# Shaping a minibinder against a hemerythrin-like protein

The target is a hemerythrin-like metal-binding protein from the Bacteroidota/Chlorobiota group, possibly a single domain of it.

Target sequence: MPFIEWSESLSVGVKSIDEEHEQLILLLNDFYQNIYQASPYEKLIKLIVGLKDYTITHFAHEEKIMERYGYPNLPMHKKEHEKFIRTVEEFEARYTSGRLLLTLEVTGFIKHWIIAHIMGTDKLYSDFLIEKGAK

Starting binder, 74 residues: DEGEEIALFILEEMYKLLPRFSPEEVREELAAVRREAPRPSAEMRRWFAELLEAARDNPEIRAIIEEFIREVEQ

The site centers on a target helix bearing hydrophobic L104, acidic E105 and, farther along, G108 and H112. The binder meets it with helices 1 and 2. All structures and outcomes here are computed rather than measured, so every statement about binding is a prediction.

## 1. E13->I and L17->F

In binder helix 1, E13 rests against target L104, while L17 has no steady partner. What happens with isoleucine and phenylalanine in their places?

Result: Predicted binding is weaker, and the starting binder remains the working design. The mutant cannot be placed reliably on the target, so contacts offer no explanation.

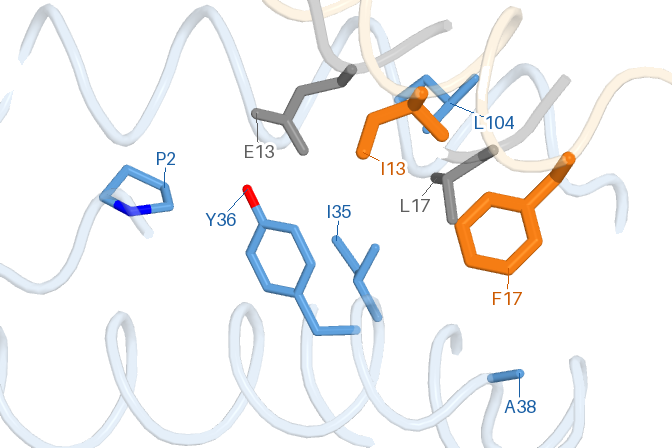
E13->I and L17->F near target I35, Y36 and L104, with old side chains gray, new ones orange and target residues blue. Dashes in these pictures mark polar contacts in a single prediction; the discussion ignores those that don't recur across predictions.

## 2. F9->L and E13->M

Binder F9, in helix 1, lies across target L104, T107 and G108, and binder E13 also meets L104. How do leucine and methionine compare?

Result: The pair gives much weaker predicted binding and is dropped. Its pose is uncertain. Glycine leaves room that a flat ring may fill better than leucine, though either replacement could be responsible.

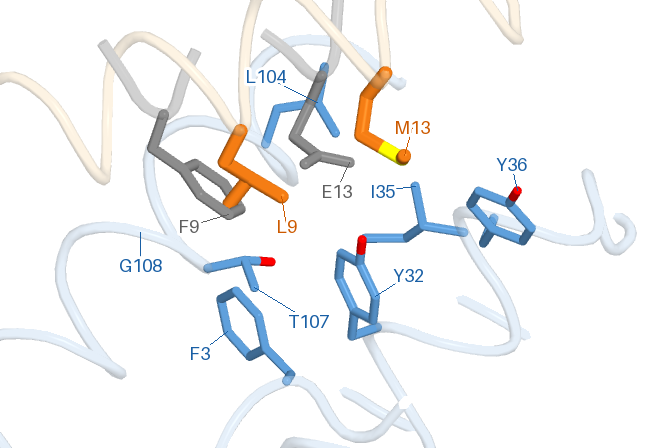
F9->L and E13->M beside target Y32, L104, T107 and G108.

## 3. F9->V and E28->M

What if valine replaces the same ring, while methionine replaces E28, a helix 2 residue that grazes target Y95 and L100?

Result: The working design stays, as predicted binding is weaker. No dependable pose emerges. Losing the ring is again a plausible cause, but is not tested alone.

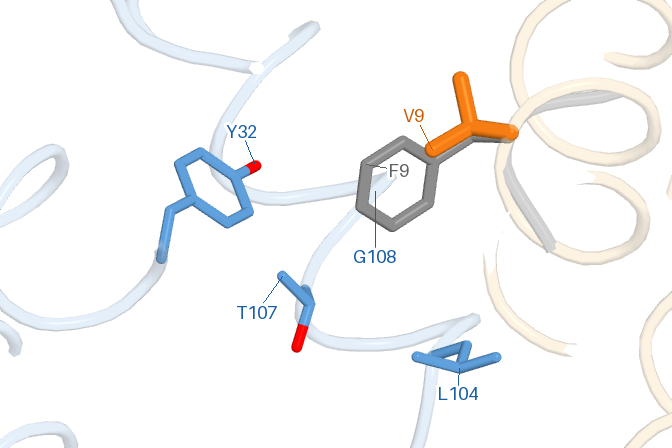
F9->V laid onto the earlier design's pose, near target L104, T107 and G108.

## 4. E36->R

Binder E36, in helix 2, sits against target E105, another glutamate. What does arginine do here?

Result: Predicted binding is stronger, and this mutant becomes the working design. R36 keeps the contact with target E105 and forms a salt bridge to it. Turning repulsion into attraction probably explains the gain.

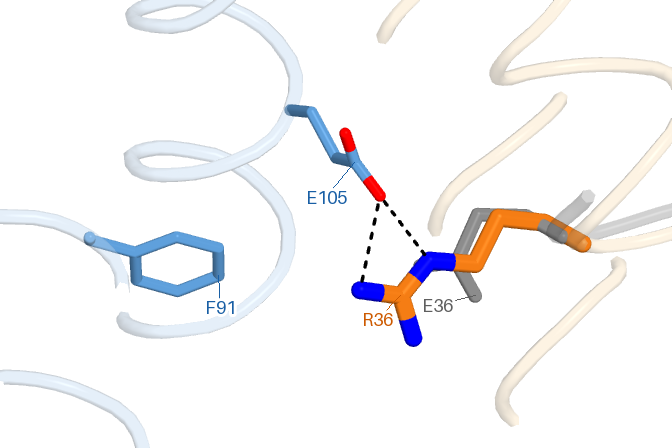
E36->R with target F91 and E105.

## 5. E13->Y and R20->Y

Binder E13 now hydrogen-bonds to target Y32 and touches both Y32 and L104. Farther along helix 1, R20 bonds to the target backbone at I35 and Y36 and leans on A38. How do two tyrosines fare?

Result: Predicted binding is far weaker, and neither is kept. The placement is unreliable, but bulky rings may be unable to reproduce those hydrogen bonds.

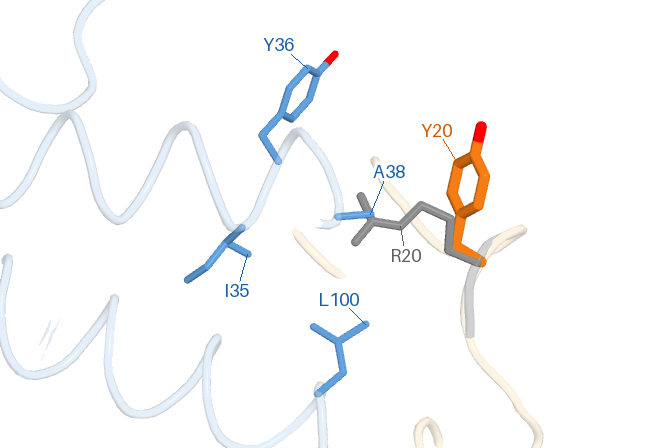
R20->Y overlaid on the earlier design's pose, near target I35, Y36 and A38.

## 6. E13->L and R36->G

Binder E13 bonds to target Y32, and binder R36 pairs with target E105. What follows from leucine and glycine?

Result: Much weaker predicted binding rules this mutant out. L13 still meets target L104 but not Y32, and G36 has no steady contact. Losing the hydrogen bond and salt bridge probably hurts, and glycine may also loosen the helix.

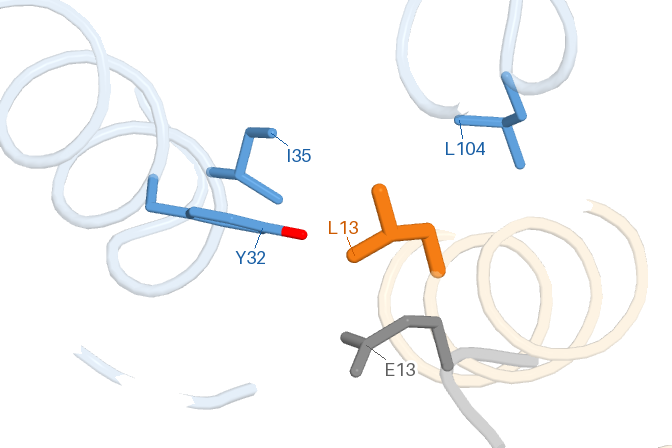
E13->L among target Y32, I35 and L104.

## 7. L17->F and A32->K

Binder L17 now touches target Y36, while A32 in helix 2 sits against target E105. What is the effect of phenylalanine and lysine?

Result: Predicted binding becomes far weaker, so the working design stands. Without a trustworthy pose the cause is unclear, though lysine may be too large for this spot despite its complementary charge.

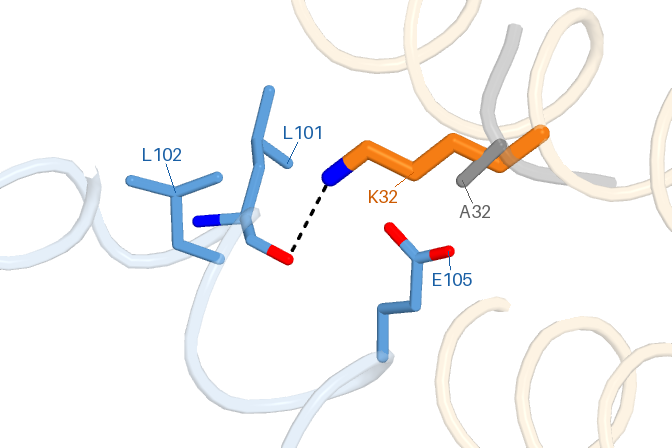
A32->K near target L101, L102 and E105.

## 8. E25->N

In binder helix 2, E25 only brushes target L100. Does a shorter, neutral asparagine make a difference?

Result: Predicted binding is about the same, and E25 stays. N25 has no lasting contact, while binder E29 gains one with target T103. The glutamate at 25 seems to contribute little in this design.

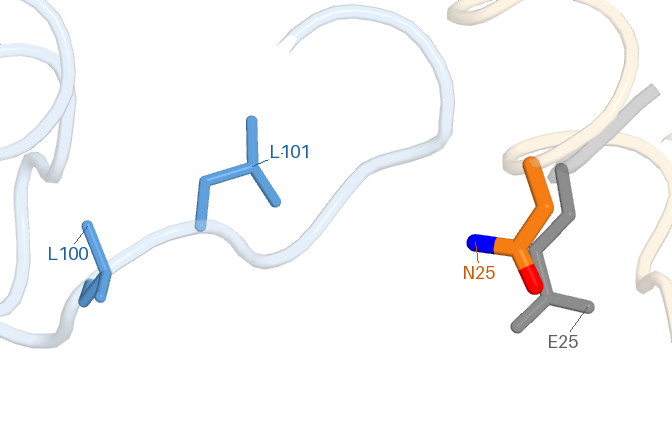
E25->N beside target L100 and L101.

## 9. E5->L

Binder E5, early in helix 1, hydrogen-bonds to target H112. How does nonpolar leucine compare?

Result: Essentially unchanged predicted binding leaves the working design in place. L5 only skims target H112, and binder E2 loses touch with it, while binder E28 and E29 pick up target Y95 and T103. These shifts may cancel, or the hydrogen bond may matter little.

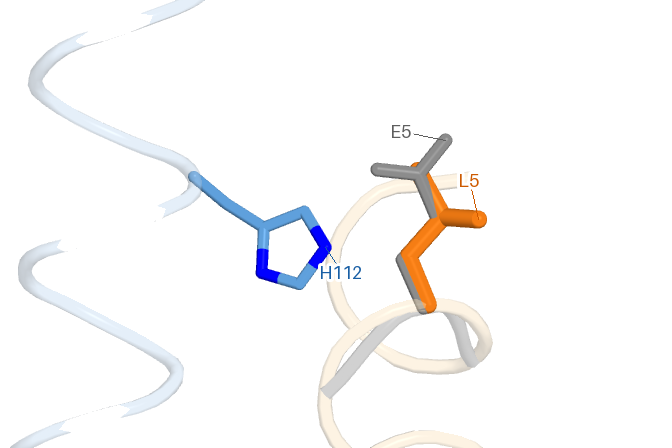
E5->L with target H112.

## 10. E13->Y and R36->F

What if aromatic rings replace binder E13 and R36, the respective partners of target Y32 and E105?

Result: Predicted binding is far weaker, and the mutant is set aside. No pose is convincing. Phenylalanine cannot form a salt bridge, a likely cost, but the tyrosine may contribute too.

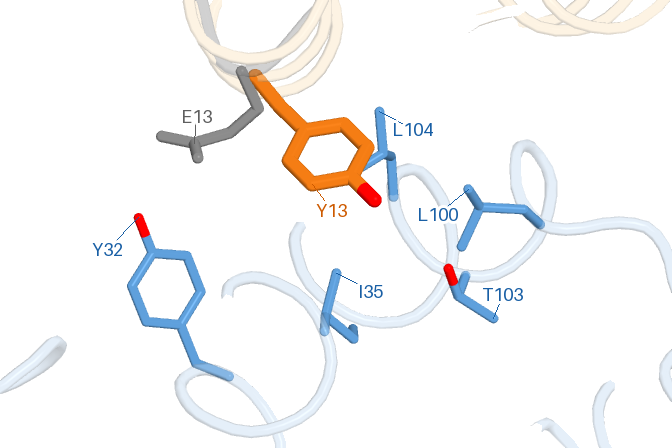
E13->Y laid onto the earlier design's pose, near target Y32, I35 and L104.

## 11. E29->M

Binder E29, in helix 2, lies against target L104. What does methionine change?

Result: Predicted binding weakens, so glutamate stays. M29 touches target L101 as well as L104, and binder R36 comes close to the like charge of target R94. That repulsion may outweigh the added packing, and methionine cannot match glutamate as a hydrogen-bond acceptor.

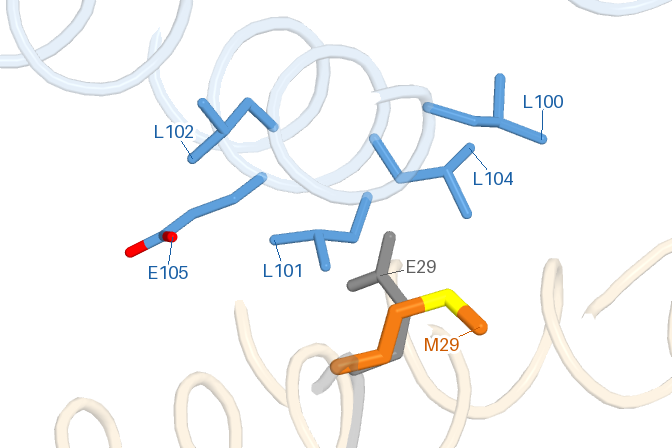
E29->M near target L101, L102, L104 and E105.

## 12. E5->F and L17->F

Binder E5 bonds to target H112, and binder L17 rests on target Y36. What happens with phenylalanine at both positions?

Result: Predicted binding is much stronger, and both join the working design. F5 lies against target K111 and H112, and F17 against Y36. Binder I6 also reaches target E105, and binder E25 hydrogen-bonds to target Y41. Aromatic packing may help, but neither ring can be credited alone.

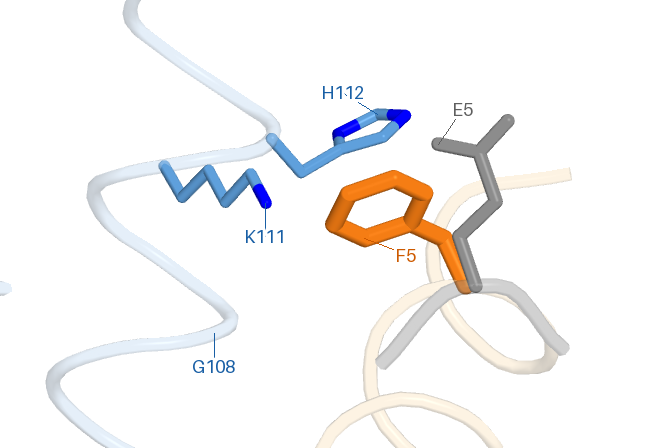
E5->F with target G108, K111 and H112.

## 13. E29->D and R36->M

Binder E29 now touches target L102 and L104 and hydrogen-bonds to the backbone of T103, L104 and E105. Binder R36 still pairs with E105. How do aspartate and methionine perform?

Result: With far weaker predicted binding, neither is adopted. The pose is in doubt, but aspartate may be too short to reach that backbone, and methionine lacks the charge for a salt bridge.

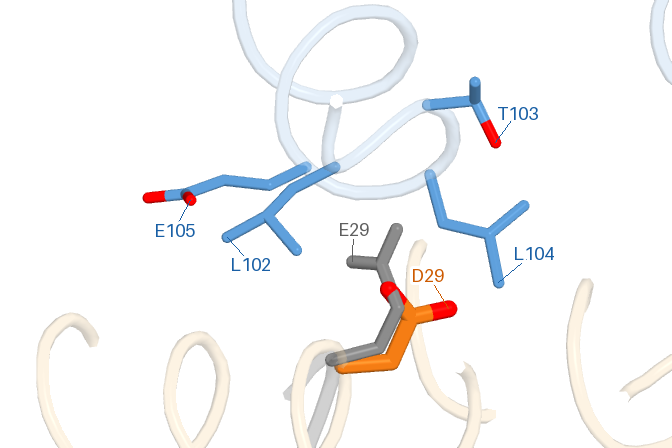
E29->D overlaid on the earlier design's pose, beside target L102, T103, L104 and E105.

## 14. F5->A and E50->K

Binder F5 contacts target K111 and H112, whereas E50 in helix 3 has no steady target partner. What do alanine and lysine bring?

Result: Stronger predicted binding makes this the working design. A5 touches target H112, and K50 stays out of steady contact. Binder I6 loses target E105, and binder F9 loses target L104. These contacts do not explain the gain, though a ring at position 5 appears dispensable.

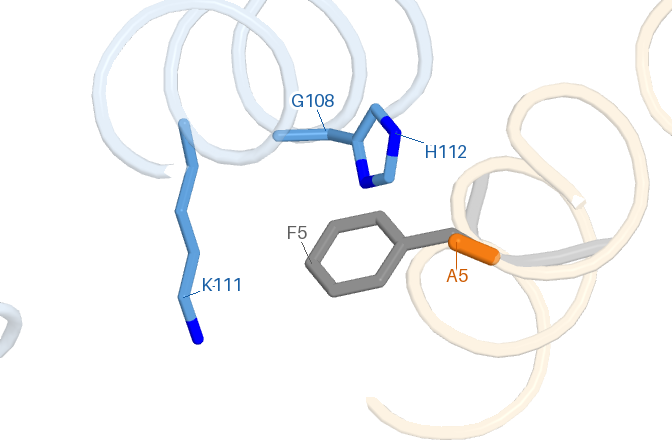
F5->A with target G108, K111 and H112.

## 15. E25->W and R35->Y

In binder helix 2, E25 bonds to target Y41 and touches L100, while R35 forms a salt bridge with target E105. What about tryptophan and tyrosine?

Result: Predicted binding is much weaker, and both are discarded. W25 meets target T103 instead, and Y35 has no steady partner. Binder M14 and R36 lose packing against target L104 and E105, respectively. The lost polar pairings and disturbed packing probably share the cost.

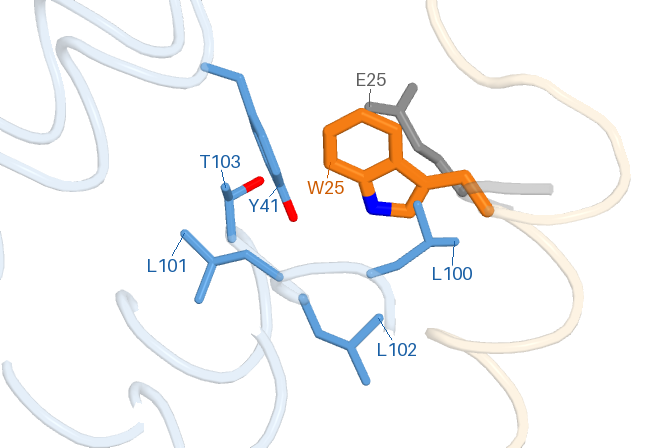
E25->W near target Y41, L100 and T103.

## 16. F21->M and E25->A

Binder F21, in the loop between helices 1 and 2, presses on target L104, and binder E25 engages target Y41 and L100. How do methionine and alanine fare?

Result: The working design holds, since predicted binding is far weaker. M21 scarcely reaches target L104, and A25 makes no steady contact. Binder M14 also loses L104, and binder E28 its salt bridge to target R94. Thinner packing around L104 and the missing polar links may both matter.

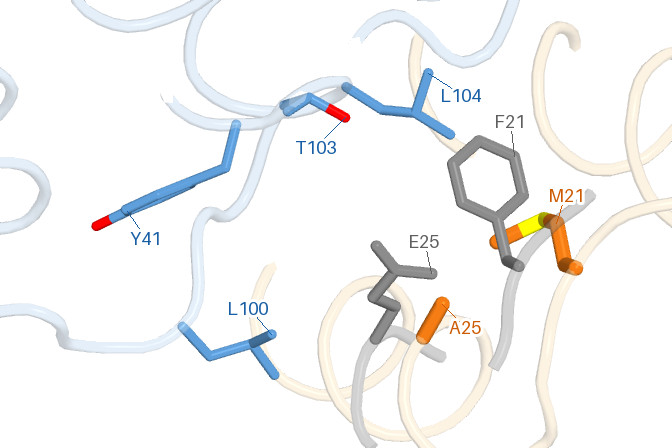
F21->M and E25->A with target Y41, L100, T103 and L104.

## What does this target want from a binder?

The best design is mutant 14, carrying E5->A, L17->F, E36->R and E50->K. Its interface is modeled with confidence, and its predicted binding is far stronger than the starting binder's.

Final sequence: DEGEAIALFILEEMYKFLPRFSPEEVREELAAVRRRAPRPSAEMRRWFAKLLEAARDNPEIRAIIEEFIREVEQ

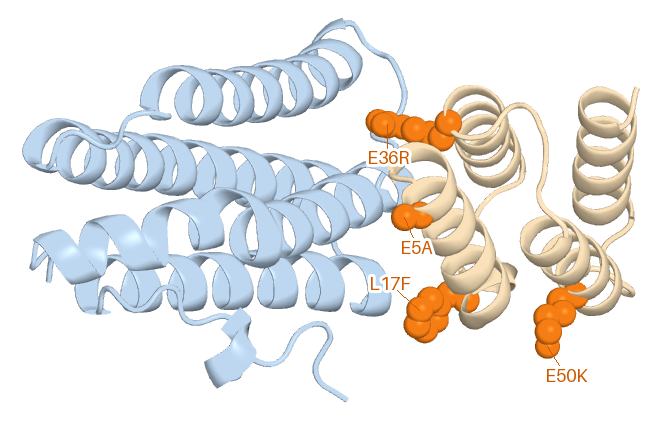
The final complex, with the target pale blue, the binder pale orange and side chains that differ from the start as orange spheres.

The predictions favor positive charge facing target E105, supplied by binder R35 and R36, with the cleanest evidence at 36. They also favor hydrophobic cover for target L104 from binder I10, M14 and F21, and aromatic rings at binder 9 and 17, against target G108 and Y36.

Glutamates at binder 13, 25 and 29 supply hydrogen bonds to target Y32, Y41 and the T103–E105 backbone, although position 25 tolerates asparagine in a design lacking the Y41 bond. Binder position 5 accepts varied side chains.

The predictions disfavor replacing those glutamates with hydrophobic residues, removing the arginines at 35 and 36 or the rings at 9 and 21, and putting lysine in place of small A32. Most of these cautions come from paired replacements, so each position's share remains uncertain.